# A helical minibinder for ribosome-associated translation inhibitor RaiA

The target was RaiA from Flavobacteriaceae: MEAIFEFVQLDKSENLESFTQKKLNKLENKYNWIVRANVFFKRDENQKPDGYICEIKLSVPGPEIFAQSNENSFEAAIAQTVSDLERQCSKRKAKMTSH

The starting binder had the sequence: NEYDEELLKVGMEAQAKVFKARKEFHKWLAKNGLATEEGVGLVHSAVHEYKNFVIDAVLDAGDEGMDPKDLKKKLEKKLEKILKKLQKKLEKLL

In silico complex, binder last:
Amino acid sequence: MEAIFEFVQLDKSENLESFTQKKLNKLENKYNWIVRANVFFKRDENQKPDGYICEIKLSVPGPEIFAQSNENSFEAAIAQTVSDLERQCSKRKAKMTSH
Amino acid sequence: NEYDEELLKVGMEAQAKVFKARKEFHKWLAKNGLATEEGVGLVHSAVHEYKNFVIDAVLDAGDEGMDPKDLKKKLEKKLEKILKKLQKKLEKLL
Repeated sequence: MEAIFEFVQLDKSENLESFTQKKLNKLENKYNWIVRANVFFKRDENQKPDGYICEIKLSVPGPEIFAQSNENSFEAAIAQTVSDLERQCSKRKAKMTSH
Repeated sequence: NEYDEELLKVGMEAQAKVFKARKEFHKWLAKNGLATEEGVGLVHSAVHEYKNFVIDAVLDAGDEGMDPKDLKKKLEKKLEKILKKLQKKLEKLL
């Protein structure tokens, strides 16, 4: 699936993009109606050892799906955010099939 | 569209507040010698309970056509409830 990455005042990381892309592709395999993901990475130094922030907005049929996490590493924030997105996708799929 | 963007903004701001509260609770845990698996776990659980509430509330608000100001009030009330419950649980560890 198409994923657009933004590193907010951070150096770009191909490793984080690849890690995230792999998880998003797995999510799309389950929910093939996902159109696009917009992925944002932010760092809040005031929240050490936390403050590694991942935000993801999914373009889907109907209202946009959103999740955000703030953890002690970007990898943890990505994993939690994708987990939250999957929960929302499951609810959206149930609405689509209830008719 | 502008309405959906405002709902998301309200949700993102609400989640940011619980992350700030987490920082204060971690400071409190360290100060009281409670930066343990149990103390940190209670804070983690409260934060994730609120995150899940915010996600569901934003989605429901969009489905219902809720005024973003009403969504904000709903999220603030729930945050207060969750933080009070967390504080009581942490005080039992002292």

Every structure and binding outcome described here was computed, and none was measured.

## Central positions on the two helices

The mutation I55M, in the binder's second helix, produced far tighter predicted binding than the starting design. With Ile55, the binder had not settled into any reliable position on the target. Met55 lay against the target's Ala67, Asp84 and Gln88, between a strand and a helix. Methionine is unbranched and flexible, and probably fitted a space that the β-branched isoleucine could not. This mutant became the incumbent, the design on which further mutations were made.

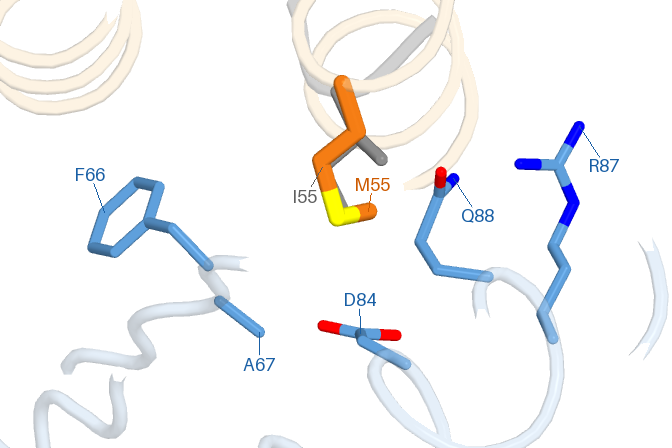
The I55M site with target residues Phe66, Ala67, Asp84, Arg87 and Gln88, showing the old side chain in gray, the new one in orange and the target's residues in blue. Only one of the repeated predictions is pictured each time, with dashes for its possible hydrogen bonds; some don't hold up in repeat predictions, and the text doesn't count them.

Given Q15Y and R22Q together in its first helix, the binder was predicted to bind more readily. Gln15 had touched and hydrogen-bonded to the target's Gln68, whereas Tyr15 spread along the strand from Phe66 to Gln68. Gln22 replaced the arginine's salt bridge to target Asp50 with a hydrogen bond, and kept its bonds to the side chain and backbone of Asn70. The whole binder also shifted, bringing its Asp4 onto target Pro63 and its Lys23 into a salt bridge with target Asp44. The gain could not be assigned to either mutation, and both were carried forward.

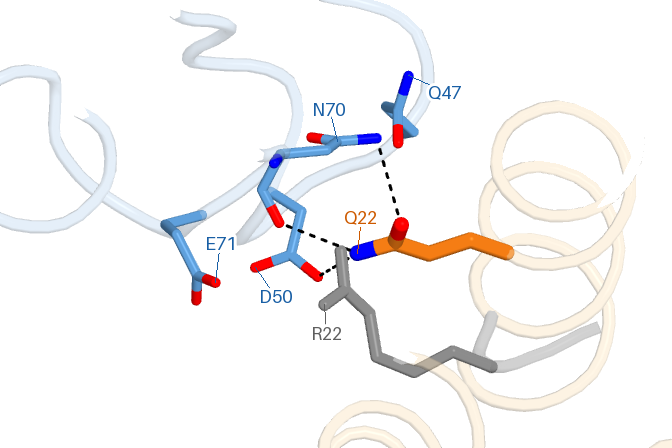
The R22Q site with target residues Gln47, Asp50, Asn70 and Glu71.

## The second helix and its partners

The binder with V40A and D56N was expected to bind far less avidly than the incumbent. Its Val40 had rested on target Pro49, and its Asp56 had formed salt bridges with Arg87 and Lys91 on the target's helix. The mutant had no dependable placement at all. Alanine shortened a nonpolar contact and asparagine removed a complementary charge, so either or both could have been responsible. Neither was kept.

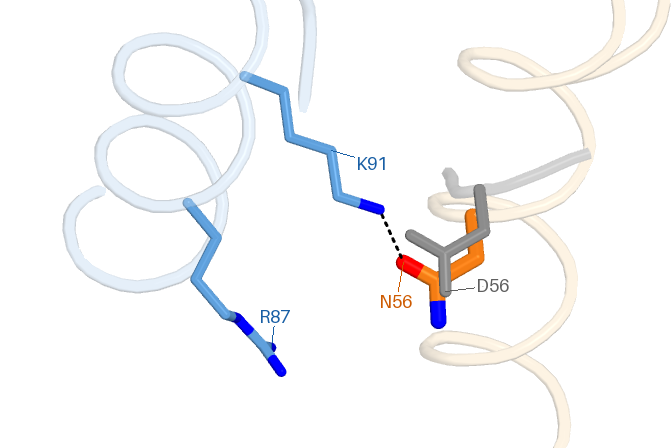
The D56N site with target residues Arg87 and Lys91.

Predicted affinity for the M12S, D56E mutant went down, and it too was set aside. Binder Ser12 still touched target Phe66, though it offered less nonpolar surface than methionine. Glu56 kept the negative charge and the salt bridge to target Lys91 but lost the one to Arg87, and nearby binder Asn52 also left Arg87. The shorter aspartate may have been better placed to serve both basic residues, although its role could not be separated from that of Met12.

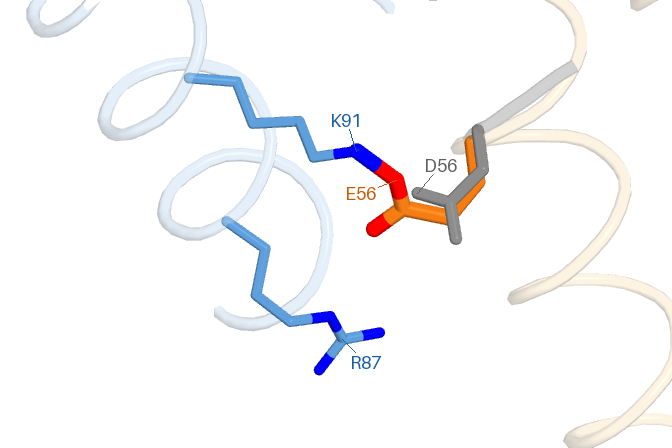
The D56E site with target residues Arg87 and Lys91.

The K51E mutant, modelled against the target, showed a large loss in affinity. Binder Lys51 had tied the target's strand to its helix, with hydrogen bonds to the Gln68 backbone and Ser69 and a salt bridge to Asp84. With glutamate, no convincing complex was found. A carboxylate cannot donate those hydrogen bonds and would be repelled by Asp84, which probably explained the loss. Lysine stayed.

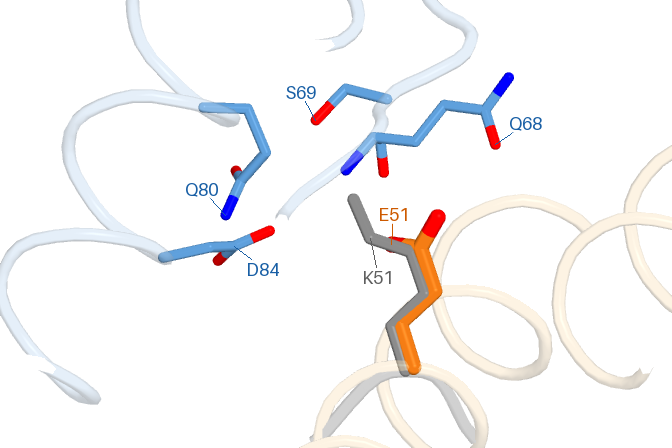
The K51E mutant overlaid on the incumbent's pose, with target residues Gln68, Ser69, Gln80 and Asp84.

With M55Y, the binder appeared in the prediction to bind much less tightly. In the incumbent, Met55 lay against target Asp84, Arg87 and Gln88, and of these Tyr55 reached only Gln88. The disturbance spread to the binder's first helix, where Tyr15 left target Gln68 and Gln22 lost a hydrogen bond to target Asn70. Taken with the isoleucine result, this suggested a site that accepted a slender chain more easily than a branch or a rigid ring. Methionine was retained.

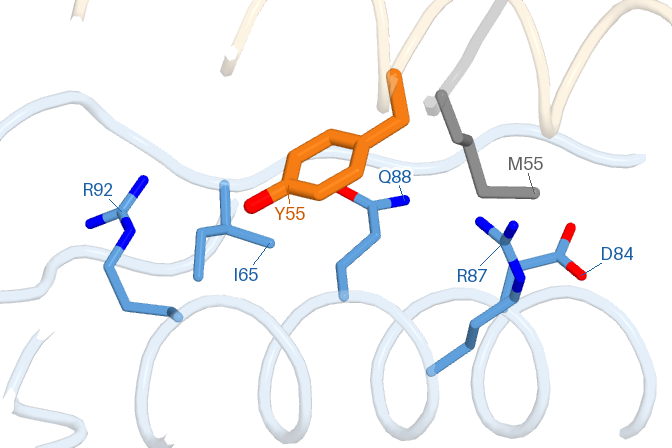
The M55Y site with target residues Ile65, Asp84, Arg87, Gln88 and Arg92.

## The first helix along the target's strand and loop

Pairing H26R with M55Y, when compared with the incumbent, produced far looser predicted binding. Binder Arg26 sat on target Pro49 and Asp50 as the histidine had, and exchanged a hydrogen bond to Asp50 for a salt bridge. Tyr55 again missed target Asp84 and Arg87, and the binder's Tyr15 and Gln22 again lost contacts. Because M55Y alone had been very costly, the mutant showed little about Arg26 except that its salt bridge was no rescue. The pair was dropped.

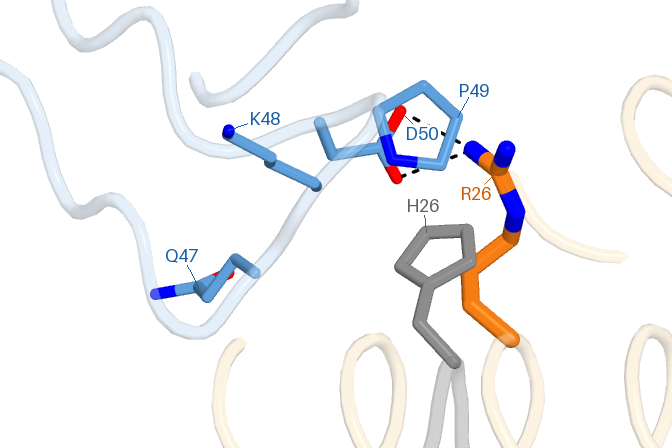
The H26R site with target residues Gln47, Lys48, Pro49 and Asp50.

Carrying Y15N and H48N, the binder was predicted to bind about as before. Asn15 traded the tyrosine's broad contact with the target strand for a hydrogen bond to Gln68. On the second helix, Asn48 lost the histidine's hydrogen bond to target Glu71 and only grazed that residue and Gln80. Meanwhile binder Met12 gained contacts with target Glu55 and Gln68, which may have offset the losses. An aromatic ring at position 15 thus seemed dispensable in this combination, but the incumbent was unchanged.

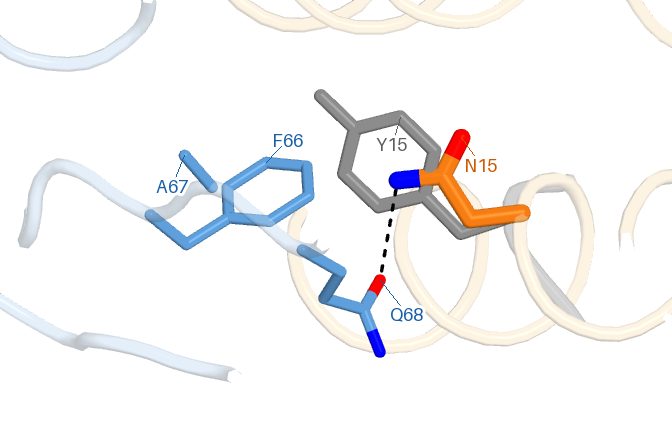
The Y15N site with target residues Phe66, Ala67 and Gln68.

The F19L binder was expected to bind much less avidly than the incumbent. Its Phe19 had covered target Gln68, Ser69 and Asn70, while Leu19 reached only Gln68. Further along the helix, the binder's Gln22, Lys23 and His26 lost contacts with the target's Asn70, Asn46 and Pro49, respectively. Hydrophobicity alone was evidently insufficient, and the broad, flat ring probably helped to seat this whole stretch. Phenylalanine was kept.

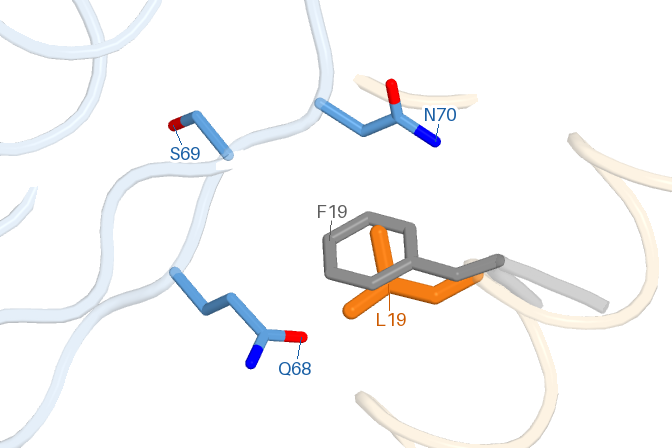
The F19L site with target residues Gln68, Ser69 and Asn70.

Predicted affinity fell steeply for the mutant combining Y15D and K23L, which was discarded. Binder Tyr15 had lain along the target strand, and Lys23 had paired with target Asp44 while touching Asn46 and Gln47. Without them, the binder could not be placed with any confidence. Burying an aspartate against the strand may have been costly, and leucine could not form the salt bridge, but the two effects were not separable.

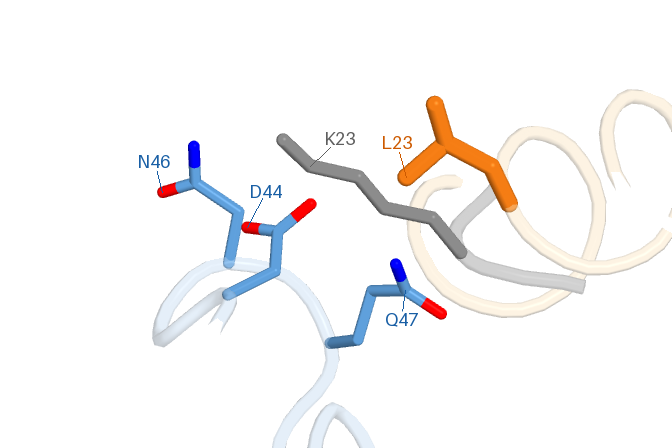
The K23L site with target residues Asp44, Asn46 and Gln47.

The L8M mutant, modelled against the target, showed essentially no change in affinity. Binder Met8 preserved the leucine's contacts with target Glu64 and Phe66 and also reached Lys57. This position near the start of the helix seemed to accept either nonpolar chain, and the added contact brought no evident benefit. Leucine remained.

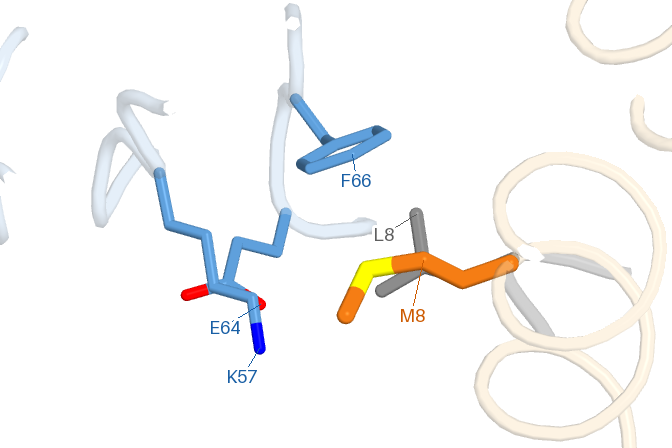
The L8M site with target residues Lys57, Glu64 and Phe66.

With K27R, the binder appeared to bind about as tightly in the prediction. Lysine and arginine at this binder position both merely brushed target Asn46. Exchanging one long, positive side chain for another at the rim altered little, and the mutation was not adopted.

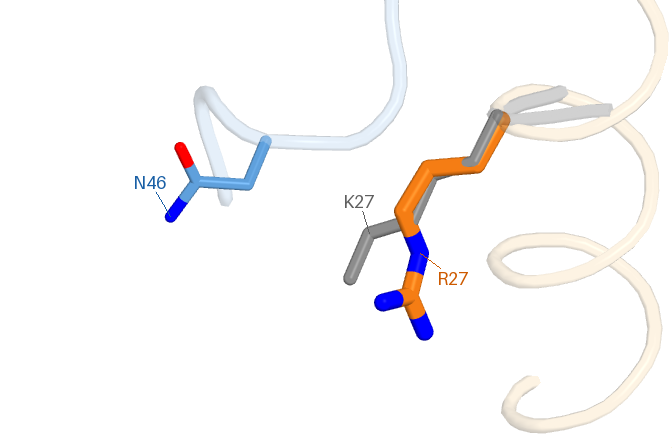
The K27R site with target residue Asn46.

Y15R together with K27F, when compared with the incumbent, produced far looser predicted binding, and both were rejected. Binder Arg15 made only glancing contact with target Phe66 and Gln88, and Phe27 found no lasting partner. Elsewhere, binder Met12 left target Phe66 and binder Lys23 lost its salt bridge to Asp44, although some new contacts formed. Position 27 had contributed little, so arginine was the likelier cause, without being proven so. Both mutants with a charge at position 15 had fared badly, but each carried a second mutation.

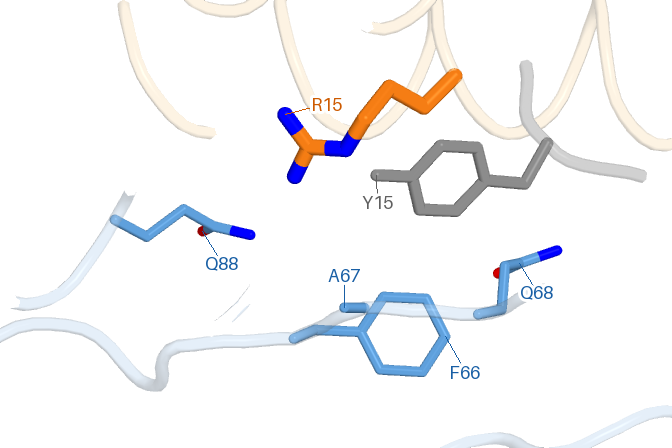
The Y15R site with target residues Phe66, Ala67, Gln68 and Gln88.

Given K23E alone, the binder was predicted to bind less readily. Glu23 still touched target Asn46 and Gln47, and a backbone hydrogen bond to Gln47 appeared, but the salt bridge to Asp44 was gone. The new contacts apparently did not repay the cost of putting like charges near each other. Lysine was retained.

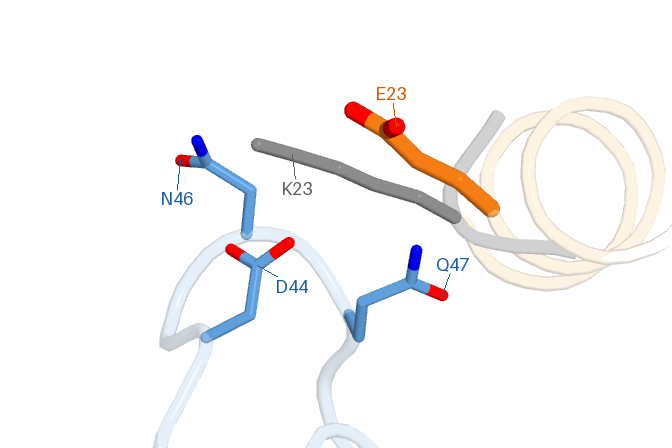
The K23E site with target residues Asp44, Asn46 and Gln47.

## The flanks of the interface

The binder with G11Q was expected to bind more avidly than the incumbent. Gly11, in the first helix, had made no persistent contact with the target. Gln11 lay against target Phe66 and hydrogen-bonded to its backbone. An amide is well suited to the free backbone groups of an exposed strand, and replacing glycine may also have steadied the binder's helix. This mutant became the incumbent.

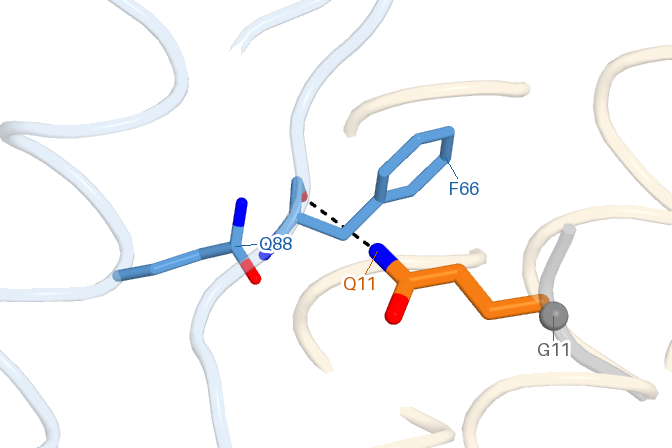
The G11Q site with target residues Phe66 and Gln88.

Predicted affinity for the D63N mutant stayed about the same. On the binder's second helix, Asp63 had formed a salt bridge with target Lys95, and Asn63 kept the contact through a hydrogen bond. A neutral partner seemed sufficient at this outlying, probably well-hydrated site. The incumbent kept its aspartate.

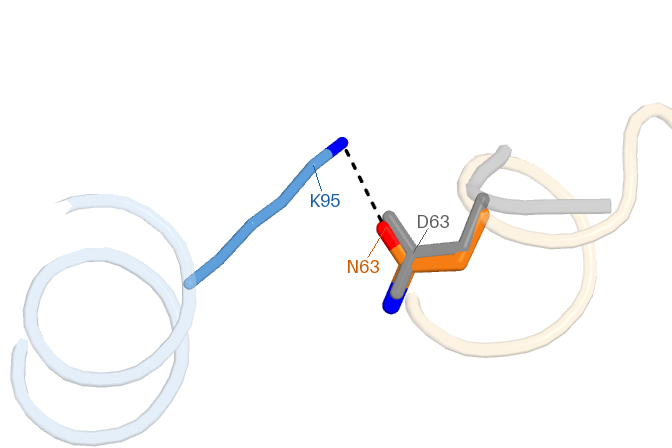
The D63N site with target residue Lys95.

## The interface as a whole

The best design carried G11Q, Q15Y, R22Q and I55M. It had a confidently modelled interface and was predicted to bind far better than the starting design.

Its sequence was: NEYDEELLKVQMEAYAKVFKAQKEFHKWLAKNGLATEEGVGLVHSAVHEYKNFVMDAVLDAGDEGMDPKDLKKKLEKKLEKILKKLQKKLEKLL

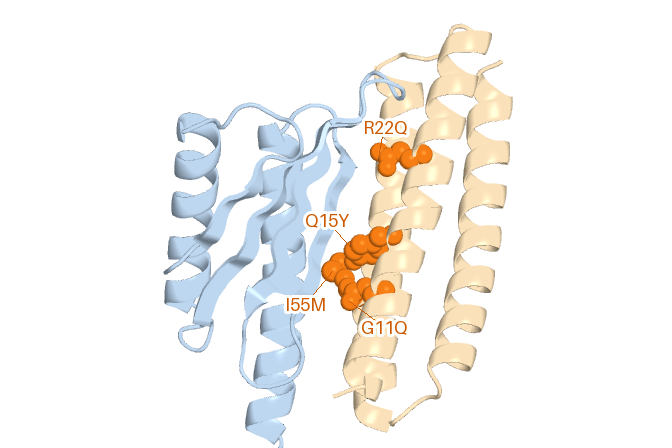
The whole final complex, with the target in pale blue, the binder in pale orange and the side chains that differ from the start as orange spheres.

The predictions favored a binder that covered the target from Phe66 to Asn70 with one helix and met the target's own helix with another. On the binder's first helix, the clearest preferences were a broad aromatic ring at position 19, glutamine at 11 reaching the target backbone, and a positive charge at 23 facing target Asp44. Tyr15 and Gln22 were favored as a pair, though a neutral asparagine at 15 was tolerated alongside H48N.

On the second helix, the predictions favored a flexible methionine at position 55 and a lysine at 51 linking the target's strand to its Asp84. Aspartate at 56, facing target Arg87 and Lys91, also seemed worth preserving, although it was only ever changed with another residue. Binder positions 8, 27 and 63 accepted conservative replacements.

The predictions disfavored reversing the charge at binder position 23 or 51, shrinking Phe19 to leucine, and placing isoleucine or tyrosine at 55. Less certainly, they also argued against a charge of either sign at position 15.